The target is a DUF5071 domain-containing protein from Gammaproteobacteria: MKKQQSGCGSGSVKGFSTGSLYGIYTMRLVPVDKFDDEACENMMAASNEDLVPYIDDLLECLQDLNWPIAGPVSERLSTLGVELVKPVLDVLNSDDDVWKYWIVSHFLYQVEKEVFQLCRFKLNSIKLHPTKGEVEEEVHDVVCELLLARKTA

The starting design is a 63-residue minibinder: MISRAEARRQARAIISEVAGEGSFREQRELEELVDIEALAALIERGRSRERLVEIVRAIRASR

Structure prediction before any mutation:
């Protein structure tokens, strides 16, 4: 799929910007591929409020933690607090078991205590009733490990 | 600064609002899913009630 963007990345312009304010408020905040260091640097420097609308898009950067930017994206995104709860639950409810694996085995160790606590019910659901894909892609295994590691969160 | 006891009362009020009137079973089920202490801690830190209501709605939708 072609995603060539210049000046306006695949992540939509958000926040306080209008079309006439592109140069002031229209920094690209969502990397378009694994080599998009510019968007990654912009994302790392942006305020939490500016990143909230892009949380879903930024979590997609974590579908493959072999990307050079995945570590920085994960670390920055993990500090966004309670706004992470719904997007994380959406990933855990998806059919993308590889994505779930990386979110559980890496990202959910980094989020603040209250975010983890508010997602724990869904992790317990996976522990008790994993799908076949969750077993085959080792999501069940890493959920059990995470729940033990953060049981007192 | 509110006390943790008051924060817990507010957390339960948020859960009750999301569960809706006359839905005692739904309130009980939602209280089992939503970590009251996490919600109370966020209330103590001044997170807006409206945002926390939206979070509890997301939890309800995700069960």
């Amino acid at each position: 799929m072609k995603k060539q963007q210049s000046g306006c990345g695949s992540g939509s312009v958000k926040g306080f910007s209008t079309g006439s304010l592109y140069g002031i408020y229209t920094m690209r905040l969502v990397p378009v591929d694994k080599f998009d260091d510019e968007a990654c640097e912009n994302m790392m420097a942006a305020s939490n409020e500016d990143l909230v609308p892009y949380i879903d898009d930024l979590l997609e950067c974590l579908q493959d933690l072999n990307w050079p930017i995945a570590g920085p994206v994960s670390e920055r995104l993990s500090t966004l607090g309670v706004e992470l709860v719904k997007p994380v639950l959406d990933v855990l409810n998806s059919d993308d078991d590889v994505w779930k694996y990386w979110i559980v085995s890496h990202f959910l160790y980094q989020v603040e205590k209250e975010v983890f606590q508010l997602c724990r019910f869904k992790l317990n659901s996976i522990k008790l009733h994993p799908t076949k894909g969750e077993v085959e892609e080792e999501v069940h295994d890493v959920v059990c490990e995470l729940l033990l590691a953060r049981k007192t969160a | 600064m509110i006390s943790r006891a008051e924060a817990r009362r507010q957390a339960r009020a948020i859960i009750s609002e999301v569960a809706g009137e006359g839905s005692f079973r739904e309130q009980r089920e939602l209280e089992e899913l939503v970590d009251i202490e996490a919600l109370a801690a966020l209330i103590e830190r001044g997170r807006s009630r409206e945002r926390l209501v939206e979070i509890v709605r997301a939890i309800r939708a995700s069960r």

The site is a mostly helical surface where the target's hydrophobic V82, V85, L89, L118 and F121 lie among the polar E83, K86, E112, E114, Q117 and R120. The binder meets it mainly with helices 3 and 4. All structures and binding effects here come from computation, not experiment. Each mutant is built on, and compared with, the best design so far, called the incumbent. Edits are always to the binder.

The first mutant is A38G+I55V. A38, in helix 3, rests against the target's E114, Q117 and L118, while I55, in helix 4, touches V82 and V85. The mutant is expected to be a much weaker binder, and no reliable complex emerges. Glycine removes a packing methyl group and tends to destabilize helices, and valine also suits them less than isoleucine, but the two effects cannot be separated.

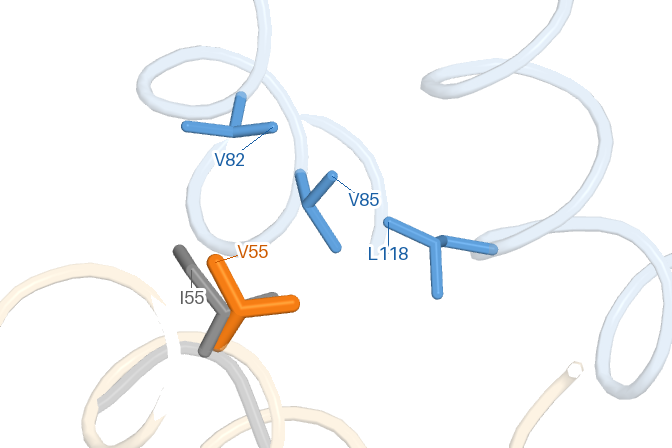
I55V near the target's V82, V85 and L118, with the old side chain gray, the new one orange and target residues blue. Dashes in these pictures mark polar contacts in a single prediction; the text follows the consensus of the predictions, so the two can differ.

A13S+V53L alters positions in helices 1 and 4, neither in steady contact with the target. The pair is predicted to strengthen binding and becomes the incumbent. The new side chains do not engage the target either, so their contacts offer no explanation. An effect on the binder's own fold is possible, though neither edit can be singled out.

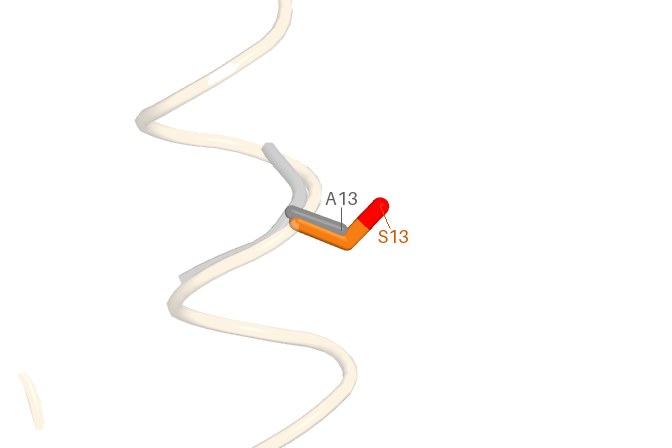
A13S, with no target residue near enough to draw.

In Q27E+A58E, the helix 2 glutamine has no lasting target contact, and the helix 4 alanine lies against the target's K86. The combination is predicted to be neutral, so the incumbent stays. E27 remains off the interface, and E58 touches K86 without forming the salt bridge their charges might suggest. Elsewhere, the binder's L39 loses contact with L118, and I55 with V85.

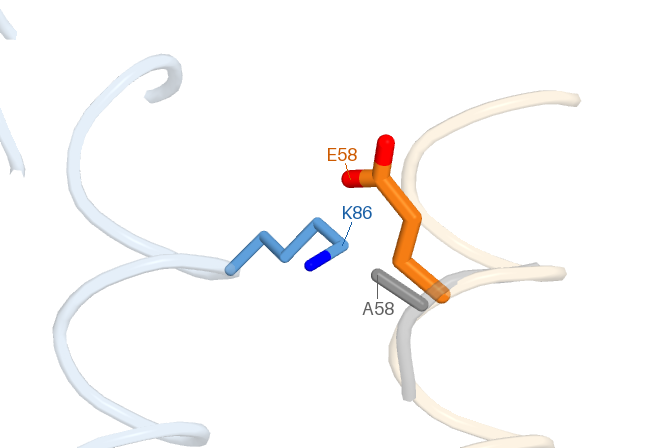
A58E beside the target's K86.

L33E replaces a helix 2 leucine that packs against the target's F121. This edit is predicted to be strongly deleterious. Glutamate still reaches F121, but a carboxylate is costly to remove from water and probably makes a poor partner for the nonpolar ring. A contact can persist while its chemistry worsens.

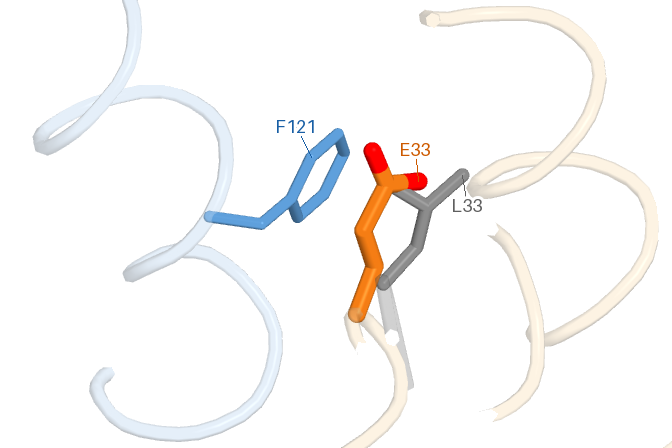
L33E beside the target's F121.

A41V+I55R changes the helix 3 alanine touching the target's E114 and the isoleucine over V82 and V85. It is predicted to weaken binding greatly, and the model cannot place the binder with confidence. Arginine may force bulk and charge onto the target's valines, or the branched V41 may fit poorly in its helix.

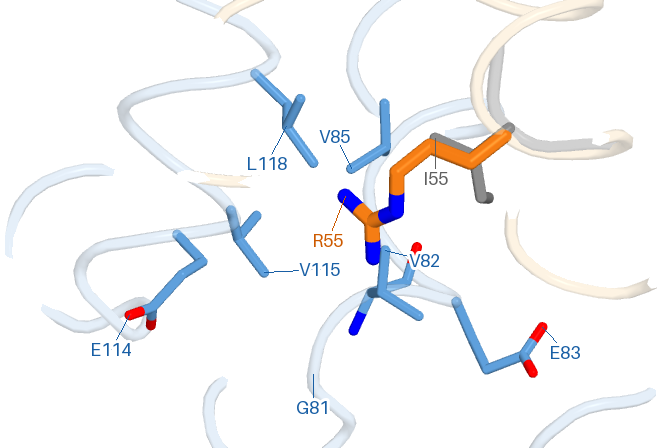
I55R overlaid on the incumbent's pose, near target residues including V82, V85 and L118.

A38K, on its own, puts lysine in place of the alanine facing the target's E114, Q117 and L118. A much weaker binder is expected, with no dependable pose. Although lysine could in principle pair with E114, the helix probably sits too close to the target to house a long, charged side chain comfortably.

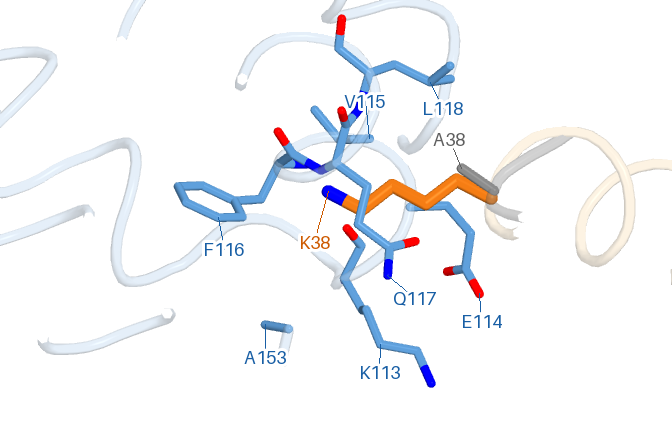
A38K overlaid on the incumbent's pose, among target residues including E114, Q117 and L118.

A38K+R47F combines that lysine with a change in the loop between helices 3 and 4, where the incumbent's R47 touches the target's V82. The prediction is again strongly deleterious, and the binding mode is unresolved. Since A38K suffices for such a result, little is learned about F47 except that it provides no rescue.

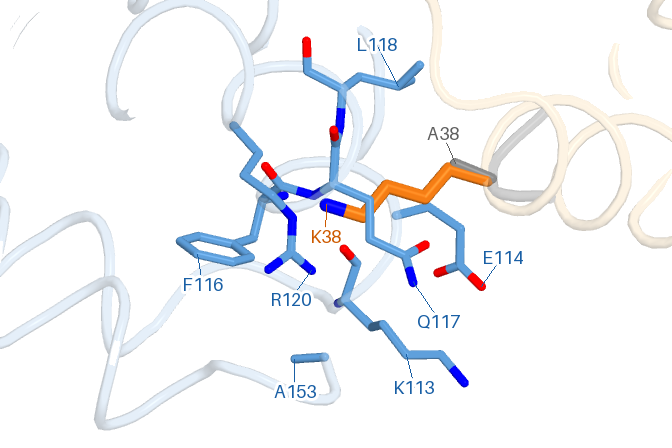
A38K from A38K+R47F, overlaid on the incumbent's pose near the target's E114, Q117, L118 and R120.

A38N+L39Y edits adjacent helix 3 residues, both of which contact the target's L118. Together they are predicted to weaken binding sharply, leaving no convincing complex. Each adds size and polarity next to a hydrophobic side chain, so either could be responsible.

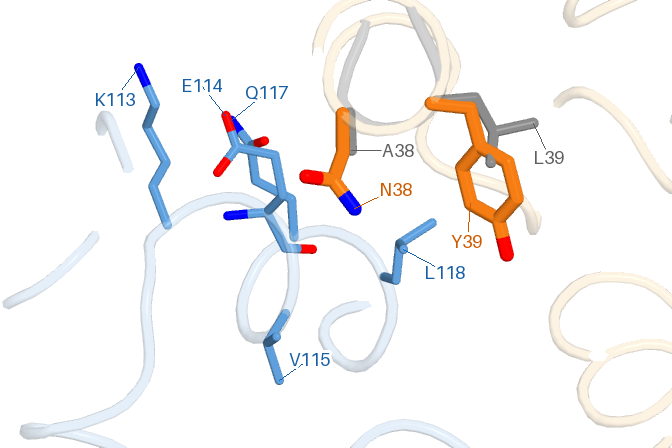
A38N+L39Y overlaid on the incumbent's pose, near the target's E114, Q117 and L118.

A38E+A41M enlarges the two helix 3 alanines that lie against the target's E114. This mutant is expected to be a far weaker binder, and its placement is uncertain. The extra bulk may hold the helix away from the target, and E38 would also bring negative charge close to E114.

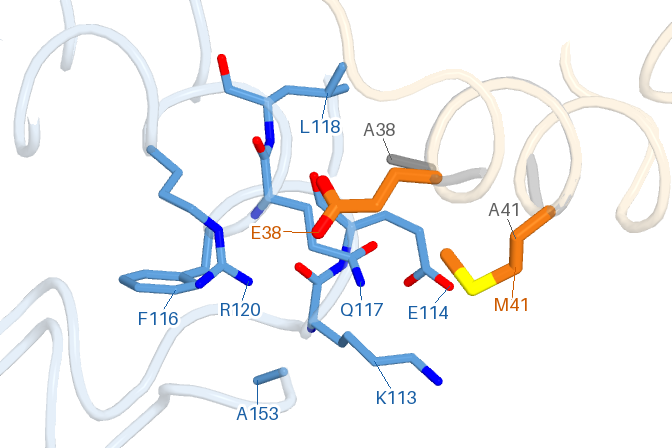
A38E+A41M overlaid on the incumbent's pose, near the target's E114, Q117 and L118.

I59L swaps one isomer for another in helix 4, where I59 meets the target's L118 and F121. The swap is predicted to be highly deleterious. Leucine keeps both partners, while the binder's L39 loses its contact with L118. That hardly explains so large an effect, since the neutral Q27E+A58E loses it too. The exact branching of the side chain may matter here.

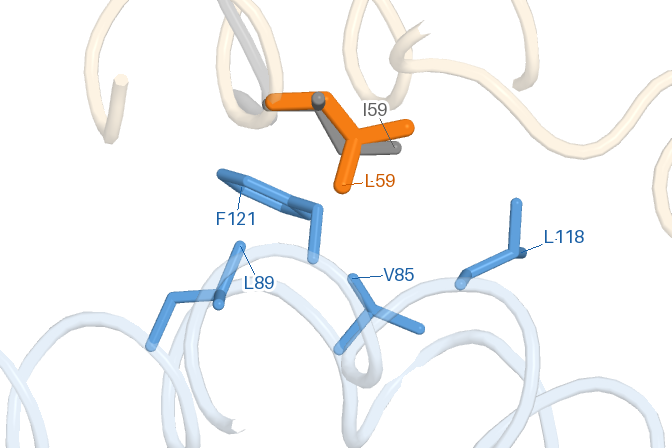
I59L among the target's V85, L89, L118 and F121.

L42R targets the helix 3 leucine that spans the target's V82 and E114. It is predicted to weaken binding severely, and no trustworthy pose is found. Losing a compact hydrophobic group at V82 and partly burying a charge probably outweigh any attraction to E114.

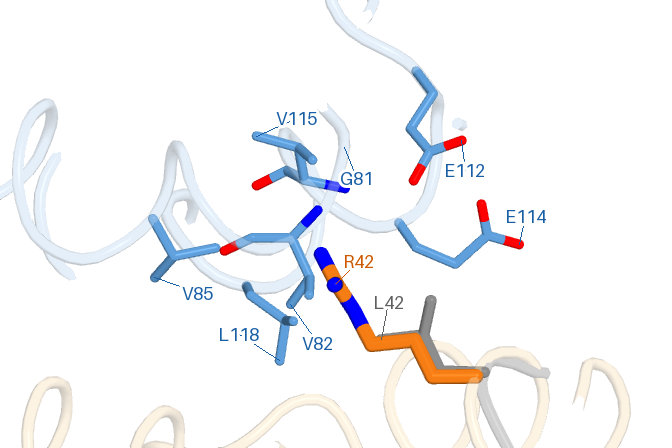
L42R overlaid on the incumbent's pose, near target residues including V82, V85, E114 and L118.

A38M+R47K changes the alanine against the target's E114, Q117 and L118 and the loop arginine against V82. The result is expected to be a much weaker binder. M38 retains the alanine's partners, K47 forms a salt bridge with E83 instead of touching V82, and the binder's I59 gains V85. However, D35 no longer packs against Q117, nor L39 against L118, nor A41 against E114. These losses around position 38 suggest that methionine props helix 3 away, although K47 may contribute.

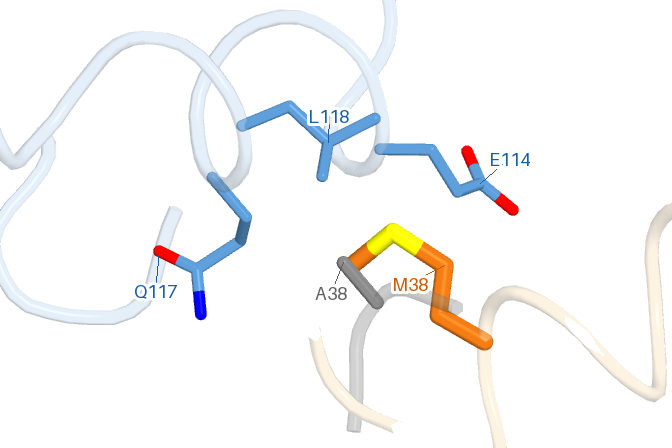
A38M against the target's E114, Q117 and L118.

L42G+R47E replaces two residues that touch the target's V82, with L42 also reaching E114. The pair is predicted to be very deleterious. The binder adopts a different pose, in which neither new residue holds a steady contact. Glycine plausibly removes a hydrophobic anchor, while E47 reverses a charge near an acidic part of the target.

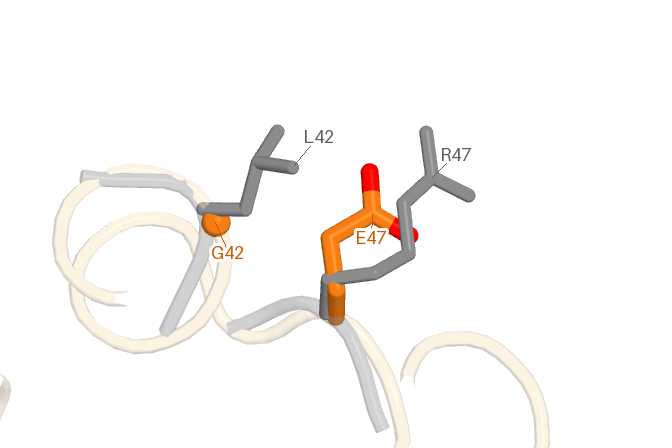
L42G+R47E with the old binder laid onto the new pose, and no target residue close enough to draw.

R51P changes a helix 4 arginine that packs against the target's E83 and forms a salt bridge with it. Here the edit is predicted to weaken binding drastically. P51 has no stable contact with the target. Besides giving up the charge pair, proline lacks a backbone NH and may distort the helix.

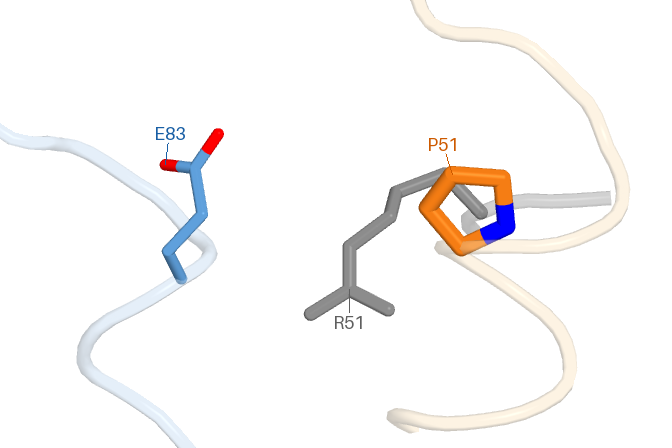
R51P near the target's E83.

A58Y places an aromatic ring where alanine touches the target's K86. This mutant is expected to be a far weaker binder. Tyrosine contacts K86, L89 and D90 and hydrogen-bonds to D90, while the binder's A38 loses Q117. Glutamate appeared tolerable at this position, so the rigid ring may be shifting the binder at a cost the added contacts cannot repay.

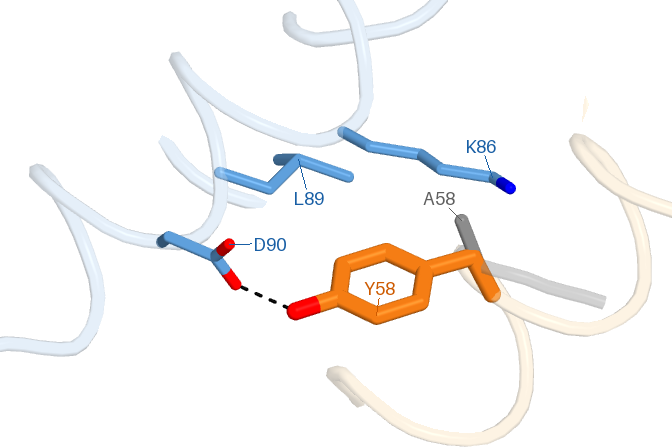
A58Y beside the target's K86, L89 and D90.

I55A trims the helix 4 isoleucine that sits on the target's V82 and V85. The edit is predicted to be beneficial, and this mutant becomes the incumbent. A55 keeps only V85, but the binder's L52 now reaches V82 and R51 gains a salt bridge with E49, while S62 loses L89. A small residue that favors helices probably lets helix 4 settle into a better fit. The earlier valine and arginine lack that combination of traits, and each came with another edit.

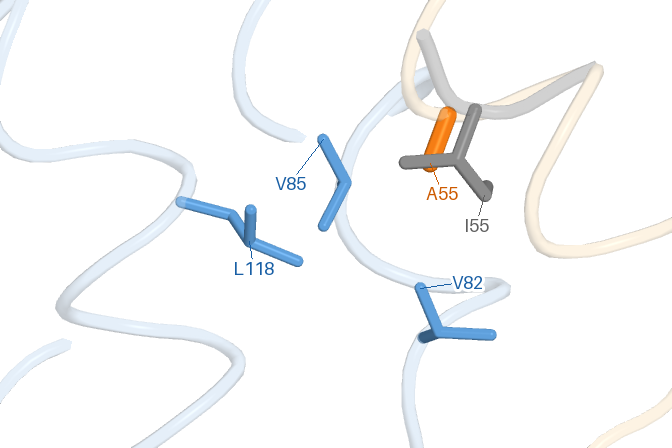
I55A near the target's V82, V85 and L118.

R47A+R51Q removes two arginines. In the new incumbent, R47 only grazes the target's E112, whereas R51 forms a salt bridge with E49 and lies against V52 and E83. The mutant is predicted to weaken binding greatly and yields no well-defined complex. Loss of the R51 charge pair is the likelier cause, consistent with R51P, but R47A cannot be excluded.

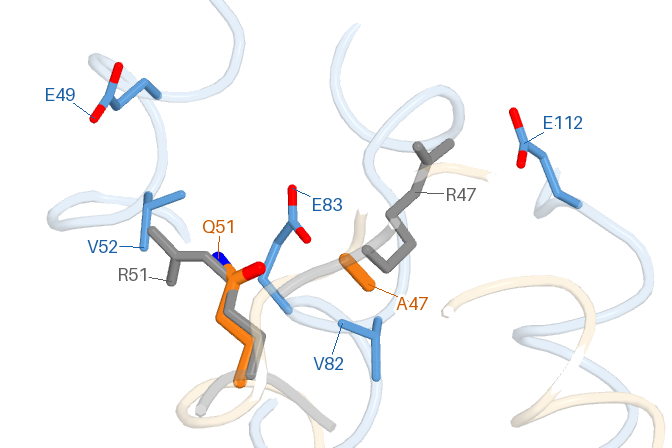
R47A+R51Q near the target's E49, V52, V82, E83 and E112.

The best design overall carries A13S+V53L+I55A. It is expected to be a much stronger binder than the starting design, and its interface is modelled with confidence.

Its sequence is: MISRAEARRQARSIISEVAGEGSFREQRELEELVDIEALAALIERGRSRERLLEAVRAIRASR

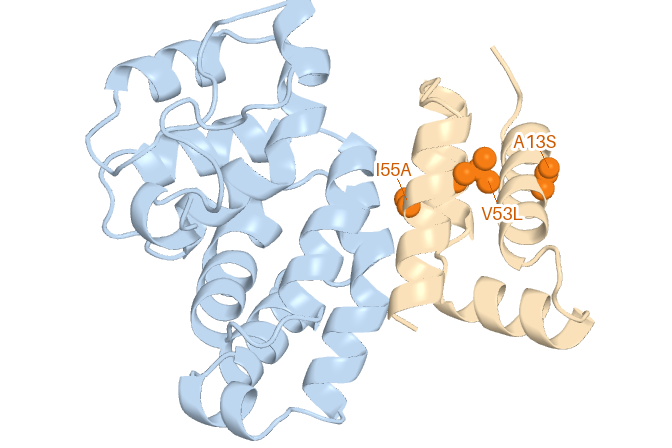
The final complex, with the target pale blue, the binder pale orange and the side chains of A13S+V53L+I55A as orange spheres.

For this target, the predictions favor hydrophobic side chains on the nonpolar patch and small ones where the helices approach closely. The binder's L33 and I59 cover the target's F121, with I59 also on L118, and L42 and L52 cover V82. Alanine is preferred to isoleucine at 55, over V85, and is the best residue tried at 38, against E114, Q117 and L118. A41 and A58 also fit, though 41 was never changed alone and 58 seems to accept glutamate.

Around that patch, the modelled interface pairs the binder's R45 with the target's E112 and E114, and R51 with E49. D35 rests against Q117, and S62 hydrogen-bonds to N93. Of these binder positions only 51 was varied, and the predictions favor keeping its arginine.

They argue against charge at 33 or 42, bulk at 38, proline at 51, tyrosine at 58 and even leucine at 59. Close fit and matching chemistry appear to count for more here than additional contacts.